# Designing a minibinder against a histidine phosphatase

A histidine, ringed by arginines, sits at the heart of this binding site. The target is a histidine phosphatase family protein from Nitriliruptoria, or possibly one domain of it, and the binder has 77 residues. Structures and outcomes alike come from a predictive model, and none is confirmed by experiment.

Target: MPLLLLRHVHAGDRRSWDGDDRRRPASERGRRQAVGIVEQYADLPVRRILTSPYTRCVESVEPLAAARGVEVERDDALAEGVPLDVVHRLFAQAGPDAVLCSHGDVIGMVVRDLHDRGVDVGGPDGLRWAKGSTWLLAGADPRRPASVRYLPPPQRP

Starting binder: MEEDLEKLSEEELQKKAKEAFEDFIKKHLGREATEEEKEKVAQVLYASGDALDLIKFLEKGPTEEEFEEFIKEEMNN

In silico complex, binder last:
């Protein structure tokens, strides 16, 4: 009953975006990644999908939500800059088989914390969180997972 | 040219991204990249996994300030 930590897909160039960064959308490449996530997760249970409210995060999970018949739940606990204790409280509230879509700073903070506490994240090279990638946290308590596994971003079709 | 880059393996792209960074430093600063600078780029490529974005960004000829902002965005956004 894993928890899936997804970093949003590839997004449009920030330097070319002249609006609110929270509304900067997924790129064309990112939209293809979002479709690829549907296939990548085909054999994984998905009961709930929670996401940062930023447009690029919402768009990362919309194809999955549609394919699995699950609503997209926006949650500020997954936004940029949230502290680890806020994320851990969300882990407890999310329940089993949840997908949590967030940003590099949040995913990186979670993975670094697991590494610092002795969880095997794949040796010294395991500190990674590419756009469109997933960390699968296995076990009853995702704050203390029995194991973790990195799923790289889906390859372009 | 973009089609050629998209055909490369991730390992090949990471190698090209590191070379592009070293060339950027030589051209921009007139010196070799320091070990600290090389480690920073390697960390971004390793953590973010987006070597293609780095190659394309460096081809635009950014300033040092623009490069530092790019690195922060790749790690944290």
């Amino acid at each position: 009953m894993p928890l899936l930590l997804l970093r949003h897909v590839h997004a449009g160039d920030r330097r070319s975006w002249d609006g609110d960064d929270r509304r900067r959308p997924a790129s064309e490449r990112g939209r293809r990644q979002a479709v690829g996530i549907v296939e990548q997760y085909a054999d994984l249970p998905v009961r709930r999908i929670l996401t940062s409210p930023y447009t690029r995060c919402v768009e990362s999970v919309e194809p999955l939500a549609a394919a699995r018949g699950v609503e997209v739940e926006r949650d500020d606990a997954l936004a940029e800059g949230v502290p680890l204790d806020v994320v851990h409280r969300l882990f407890a509230q999310a329940g089993p088989d949840a997908v949590l879509c967030s940003h590099g700073d949040v995913i990186g903070m979670v993975v670094r914390d697991l590494h610092d506490r002795g969880v095997d994240v794949g040796g010294p090279d395991g500190l990674r969180w590419a756009k469109g990638s997933t960390w699968l946290l296995a076990g009853a308590d995702p704050r203390r997972p029995a194991s973790v596994r990195y799923l790289p971003p889906p390859q372009r079709p | 040219m973009e089609e050629d880059l998209e055909k490369l393996s991730e390992e090949e792209l990471q190698k090209k991204a590191k070379e592009a960074f070293e060339d950027f430093i030589k051209k921009h600063l007139g010196r070799e990249a320091t070990e600290e600078e090389k480690e920073k780029v390697a960390q971004v490529l390793y953590a973010s996994g987006d070597a293609l974005d780095l190659i394309k960004f460096l081809e635009k000829g950014p300033t040092e300030e623009e490069f530092e902002e790019f690195i922060k965005e790749e790690m944290n956004n």

That histidine is the target's His8. The binder's last residue, Asn77, hydrogen-bonds to it and to nearby Arg7, Arg24 and Arg56, while the binder's second and third helices meet the surrounding surface. Each mutant of the binder is compared with the baseline, the best design so far.

## 1. What does Phe57→Leu + Glu69→Gln + Glu73→Asp do?

The mutant comes out ahead in the prediction and becomes the baseline. On helix 4, Asp73 forms a salt bridge with target Arg14, whereas the longer glutamate paired with Arg15. Leu57, on helix 3, only grazes Arg15, where phenylalanine rested against it. Position 69 has no lasting contact either way.

Elsewhere, binder Ser48 gains contacts with target Arg7 and Trp129, and Asn77 bonds to target Glu80. No single mutation can take the credit here.

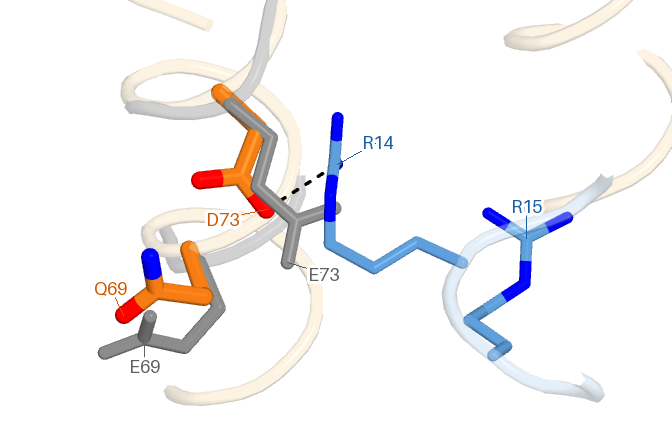
Glu73→Asp and Glu69→Gln with target Arg14 and Arg15; old side chains are gray, new ones orange and target residues blue. Here and below, any dashes link polar atoms that lie close in one sampled model; the text goes by what most predictions agree on, which may be fewer bonds.

## 2. How does Glu6→Met + Leu8→Ile + Ser48→Arg fare?

It ranks far worse, and the model cannot place it reliably. Loop residues 6 and 8 only brushed target Arg156, but Ser48 lay against target Trp129 with its backbone bonded to Arg7. A long, positive side chain there is a plausible culprit, though it is not tested alone.

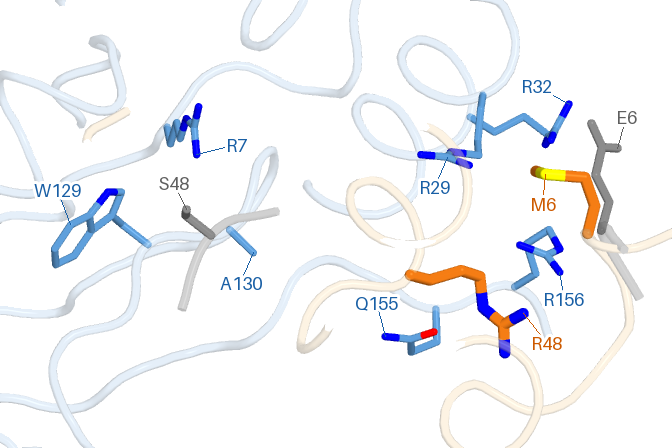
Ser48→Arg and Glu6→Met, overlaid on the baseline pose, with target residues including Arg7, Trp129 and Arg156.

## 3. What about Tyr46→Phe + Asp53→Thr + Leu57→Met?

The calculation strongly disfavors it. On helix 2, Phe46 still lies against target Asp125 and Arg128 but lacks the hydroxyl that bonded to Asp125's backbone. On helix 3, Thr53 keeps a hydrogen bond to target His10 but loses aspartate's packing there and its salt bridge with Lys131. Met57 leans on target Arg15, yet the lost polar contacts may matter more.

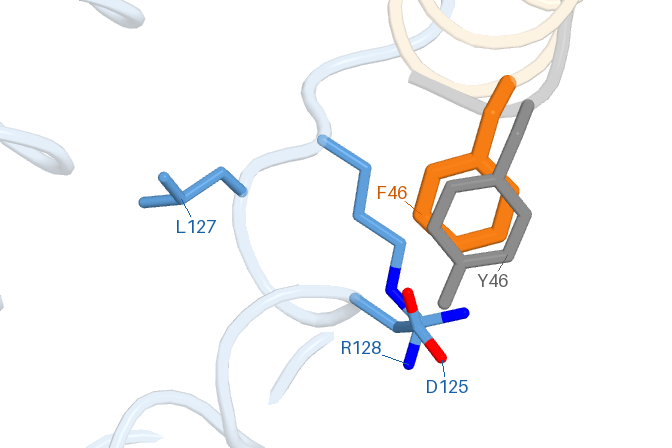
Tyr46→Phe beside target Asp125, Leu127 and Arg128.

## 4. What happens with Leu57→Phe alone?

This reversion ranks worse. The ring settles against target Arg15 again, but Asn77 loses its bond to target Glu80. Leucine therefore contributes to the baseline's advantage despite making less contact, perhaps by letting the binder's tail sit better.

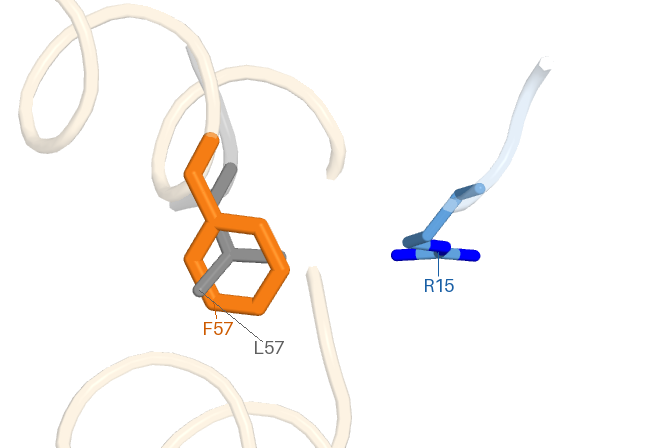
Leu57→Phe beside target Arg15.

## 5. Where does Gln43→Ile + Gly61→Glu + Asp73→Asn land?

It falls behind in the prediction. Positions 43 and 61 have no persistent target contact before or after. Asn73 still rests on target Arg14 but, being neutral, cannot form the salt bridge. That is the visible loss, although the other mutations may contribute.

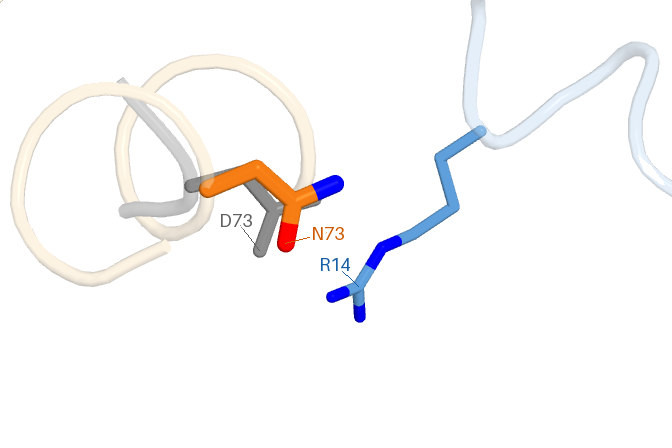
Asp73→Asn beside target Arg14.

## 6. How does Leu52→Tyr + Leu57→Ala + Asp73→Phe compare?

It is far inferior by the score, with no dependable binding pose. The two helix 3 leucines lightly touched target Arg29 and Arg15, and Asp73 paired with Arg14. Reshaping that helix's surface while removing a charge may be too much at once.

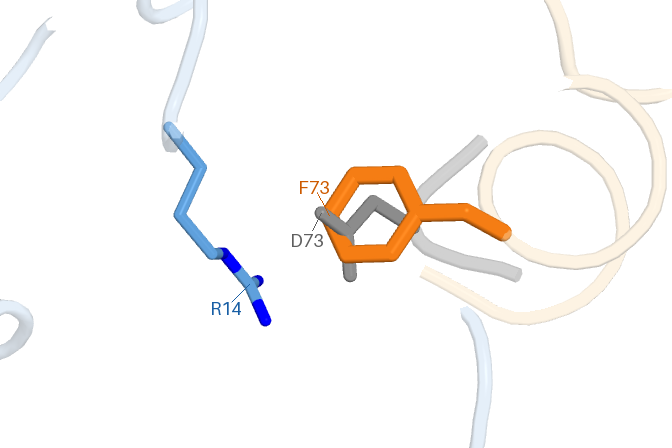
Asp73→Phe beside target Arg14.

## 7. What comes of Tyr46→Arg + Ala47→Lys + Glu74→Lys?

This mutant is expected to be a weaker binder. Arg46 gains a salt bridge with target Asp125, but Lys47 lands near target Arg112, and Lys74 now faces the target Lys131 that glutamate paired with. The pose shifts, and binder Asp50 loses its bridge to target Arg29. Repulsion between positive charges probably outweighs the new pair.

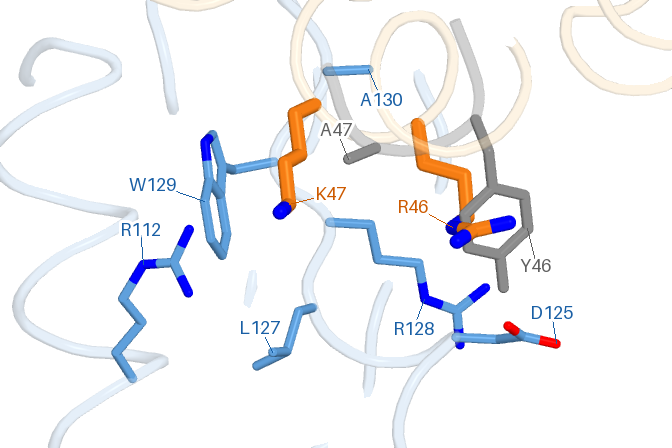
Tyr46→Arg and Ala47→Lys with target residues including Arg112, Asp125 and Trp129.

## 8. What is the effect of Leu8→Lys + Tyr46→Phe + Met75→Tyr?

The mutant ranks much worse. Tyr75, on helix 4, keeps the backbone bond to target Trp129, adds packing against it and hydrogen-bonds to Arg112. However, Lys8 finds no steady partner, Phe46 again lacks the bond to target Asp125, and Asn77 lets go of target Glu80. The missing hydroxyl is a repeat suspect, still without a test of its own.

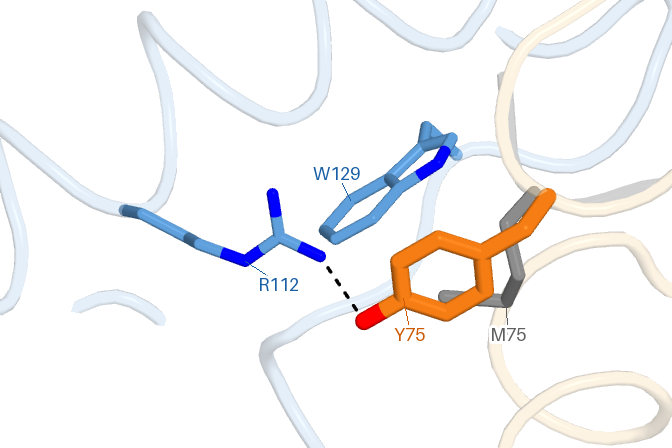
Met75→Tyr beside target Arg112 and Trp129.

## 9. Does Gln43→Ile matter by itself?

Yes, the calculation disfavors it. Neither side chain holds a contact with the target from this helix 2 position, yet binder Ser48 loses its hold on target Arg7 and Trp129. The effect seems indirect, and it means mutant 5's decline cannot be pinned on Asn73 alone.

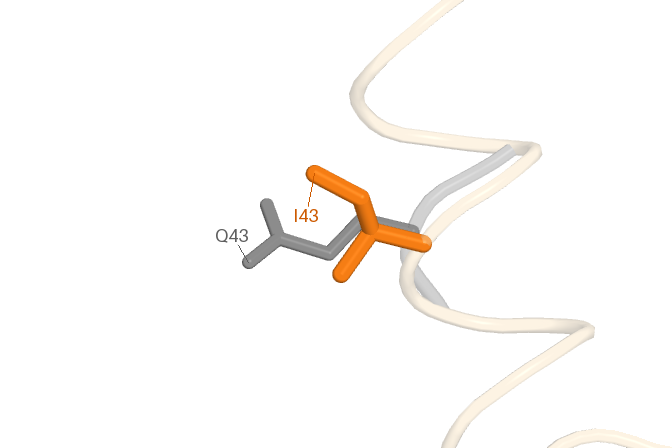
Gln43→Ile, with no target residue near enough to draw.

## 10. What does Lys60→Gln change?

It ranks about level with the baseline, which keeps its lysine. On helix 3, glutamine replaces a positive charge near target Arg15 with a hydrogen bond to it. That looks helpful, and the contacts do not explain why it brings no gain.

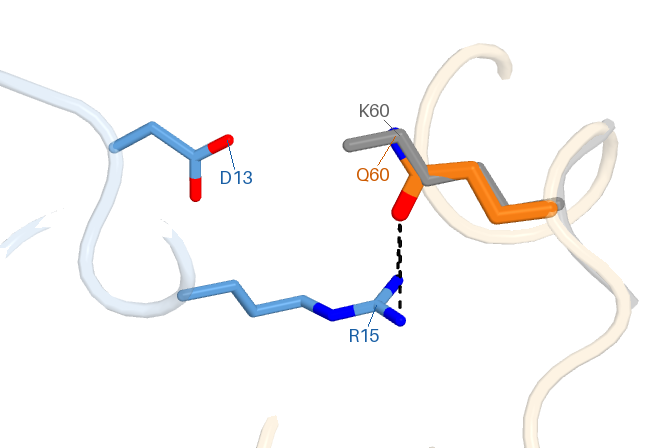
Lys60→Gln beside target Asp13 and Arg15.

## 11. How does Ala47→Glu + Asp50→Trp + Asn77→Ser perform?

It comes out far behind, and its placement is uncertain. In the baseline, Ala47 bonds backbone to backbone with target Trp129, loop residue Asp50 pairs with target Arg29, and Asn77 ties into target Arg14, Arg24, Arg56 and Glu80. Disturbing any of these could be costly.

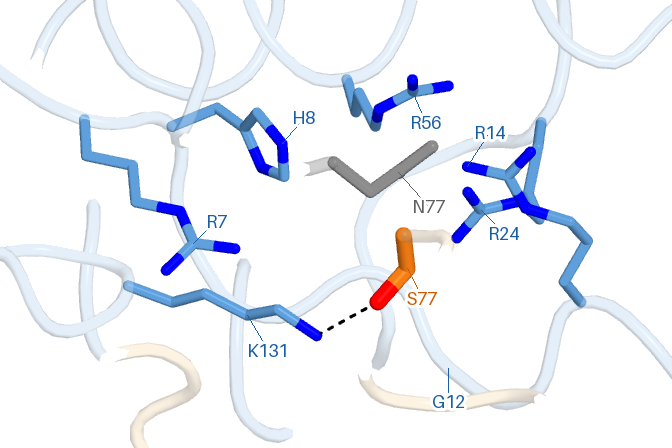
Asn77→Ser among target residues including Arg7, His8, Arg14, Arg24 and Arg56.

## 12. What about Leu52→Phe?

The mutant is inferior by the score. Like leucine, the ring only skims target Arg29. The added bulk buys no new contact, but the reason for the decline is not visible.

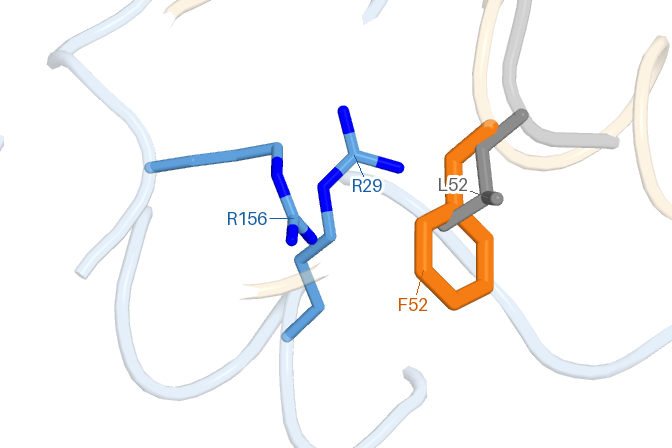
Leu52→Phe with target Arg29 and Arg156.

## 13. How does Asp73→Leu turn out?

The prediction puts it behind the baseline. Leucine still lies against target Arg14 but forfeits the salt bridge, and binder Ser48's contacts also disappear. This single mutation suggests that the negative charge matters, consistent with the asparagine and phenylalanine mutants.

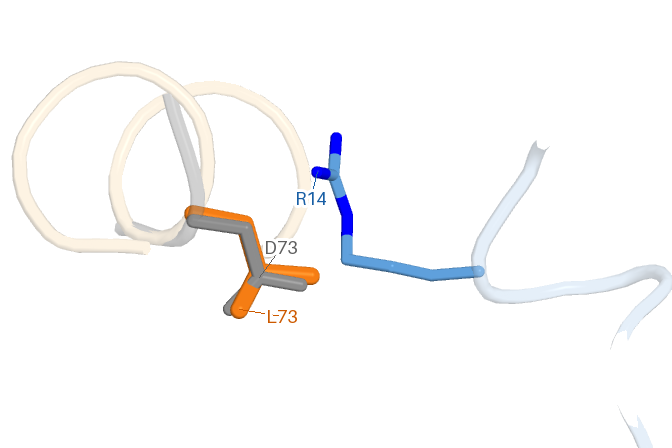
Asp73→Leu beside target Arg14.

## 14. What follows from Ser48→Gln + Glu74→Thr + Asn77→Trp?

It is heavily disfavored by the calculation, which finds no trustworthy pose. Glutamine enlarges the residue beside target Trp129, threonine removes the charge that paired with target Lys131, and tryptophan puts a bulky ring where asparagine fitted a polar pocket. Each is a reasonable suspect.

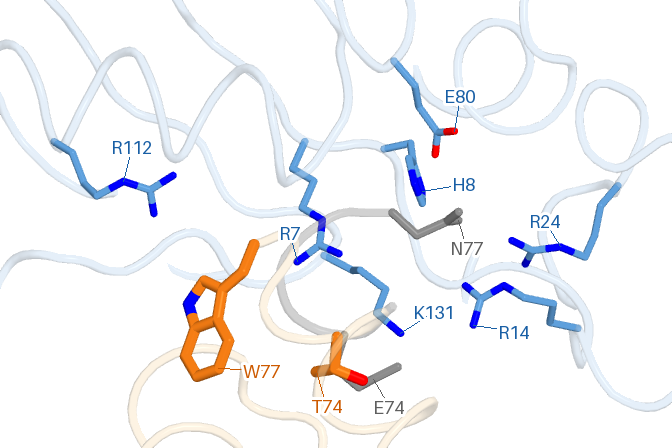
Asn77→Trp and Glu74→Thr, overlaid on the baseline pose, with target residues including His8, Arg24, Glu80 and Lys131.

## 15. Where does Leu57→Val rank?

It ranks worse. Both residues make only glancing contact with target Arg15, so the interface offers no explanation. Valine's branching close to the backbone may suit helix 3 less well. Leucine now leads both a larger and a smaller replacement.

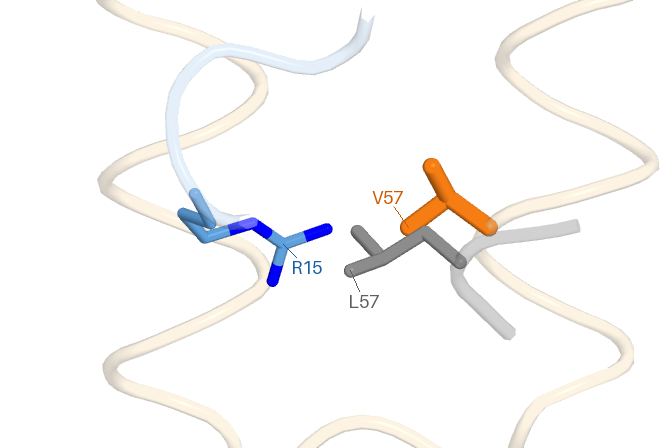
Leu57→Val beside target Arg15.

## 16. What does Glu6→Trp + Tyr46→Asn + Phe70→Gln bring?

A much weaker binder is expected. Trp6 rests on target Arg156, and Gln70, on helix 4, gains a hydrogen bond to target Arg15. But Asn46 hardly reaches target Asp125 and Arg128, losing tyrosine's packing and hydrogen bond, and Asn77 loses its bonds to target Glu80 and Gly104. The peripheral gains apparently cannot compensate.

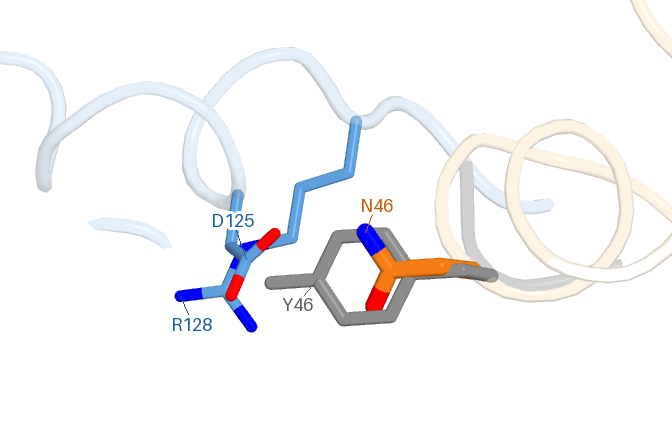
Tyr46→Asn with target Asp125 and Arg128.

## 17. How does Asp50→Ala + Leu57→Tyr + Met75→Ile do?

It trails far behind in the prediction. Ala50 gives up the salt bridge with target Arg29, Tyr57 grazes target Asp13 instead of Arg15, and Ile75 keeps the backbone bond to target Trp129. Binder Ser48 and Asp53 also lose contacts. The missing charge is a likely factor, though not an isolated one.

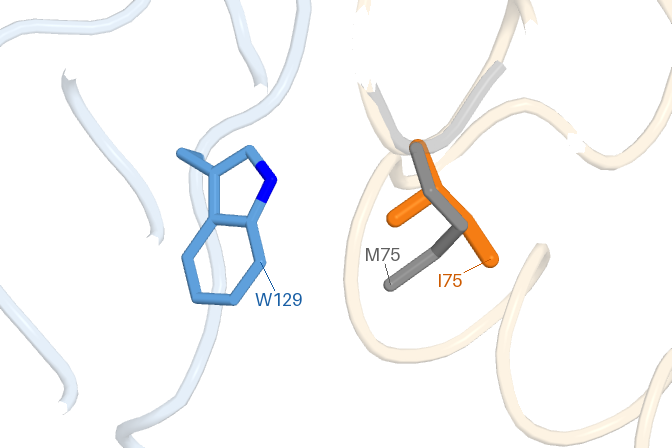
Met75→Ile beside target Trp129.

## 18. What happens with Ser48→Ala?

The calculation favors it, and it becomes the baseline. Alanine keeps both the backbone bond to target Arg7 and the packing on Trp129, so neither needs serine's hydroxyl. A small nonpolar group probably suits the tryptophan ring better, which also fits the poor showing of the mutants carrying arginine or glutamine here.

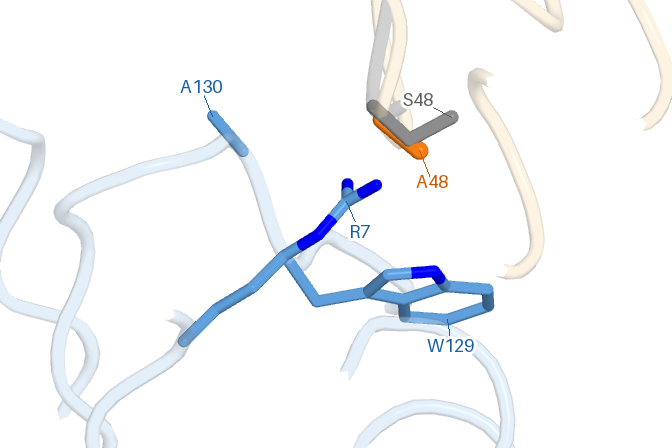
Ser48→Ala with target Arg7, Trp129 and Ala130.

## What this target wants

The best design is mutant 18, carrying Ser48→Ala + Phe57→Leu + Glu69→Gln + Glu73→Asp. It ranks far better than the start, and its interface is predicted with confidence.

Final binder: MEEDLEKLSEEELQKKAKEAFEDFIKKHLGREATEEEKEKVAQVLYAAGDALDLIKLLEKGPTEEEFEQFIKDEMNN

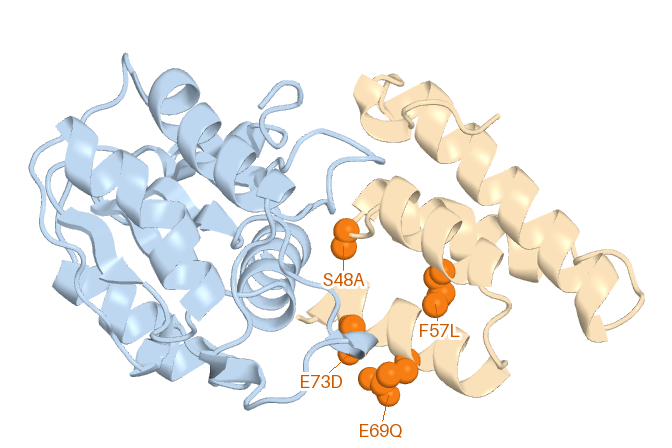
The final complex, with the target pale blue, the binder pale orange and side chains that differ from the start as orange spheres.

The predictions favor acidic side chains facing this positive site. The case is clearest for binder Asp73, opposite target Arg14. Binder Asp50 pairs with target Arg29, while Asp53 and Glu74 pair with target Lys131.

They also favor keeping Asn77 in the polar pocket around target His8, and Tyr46, with both ring and hydroxyl, against target Asp125 and Arg128. Evidence for these two, and for positions 50, 53 and 74, comes only from combined mutations.

For packing, the calculation prefers a small alanine at 48 against target Trp129, which the backbones of binder Ala47 and Met75 also grip. Leucines suit positions 52 and 57, beside target Arg29 and Arg15, and glutamine is preferred to isoleucine at 43 despite making no steady contact.

The changes to avoid, by these predictions, are added positive charge near target Arg112 and Lys131, loss of the paired acids, and extra bulk at binder positions 48, 52, 57 and 77.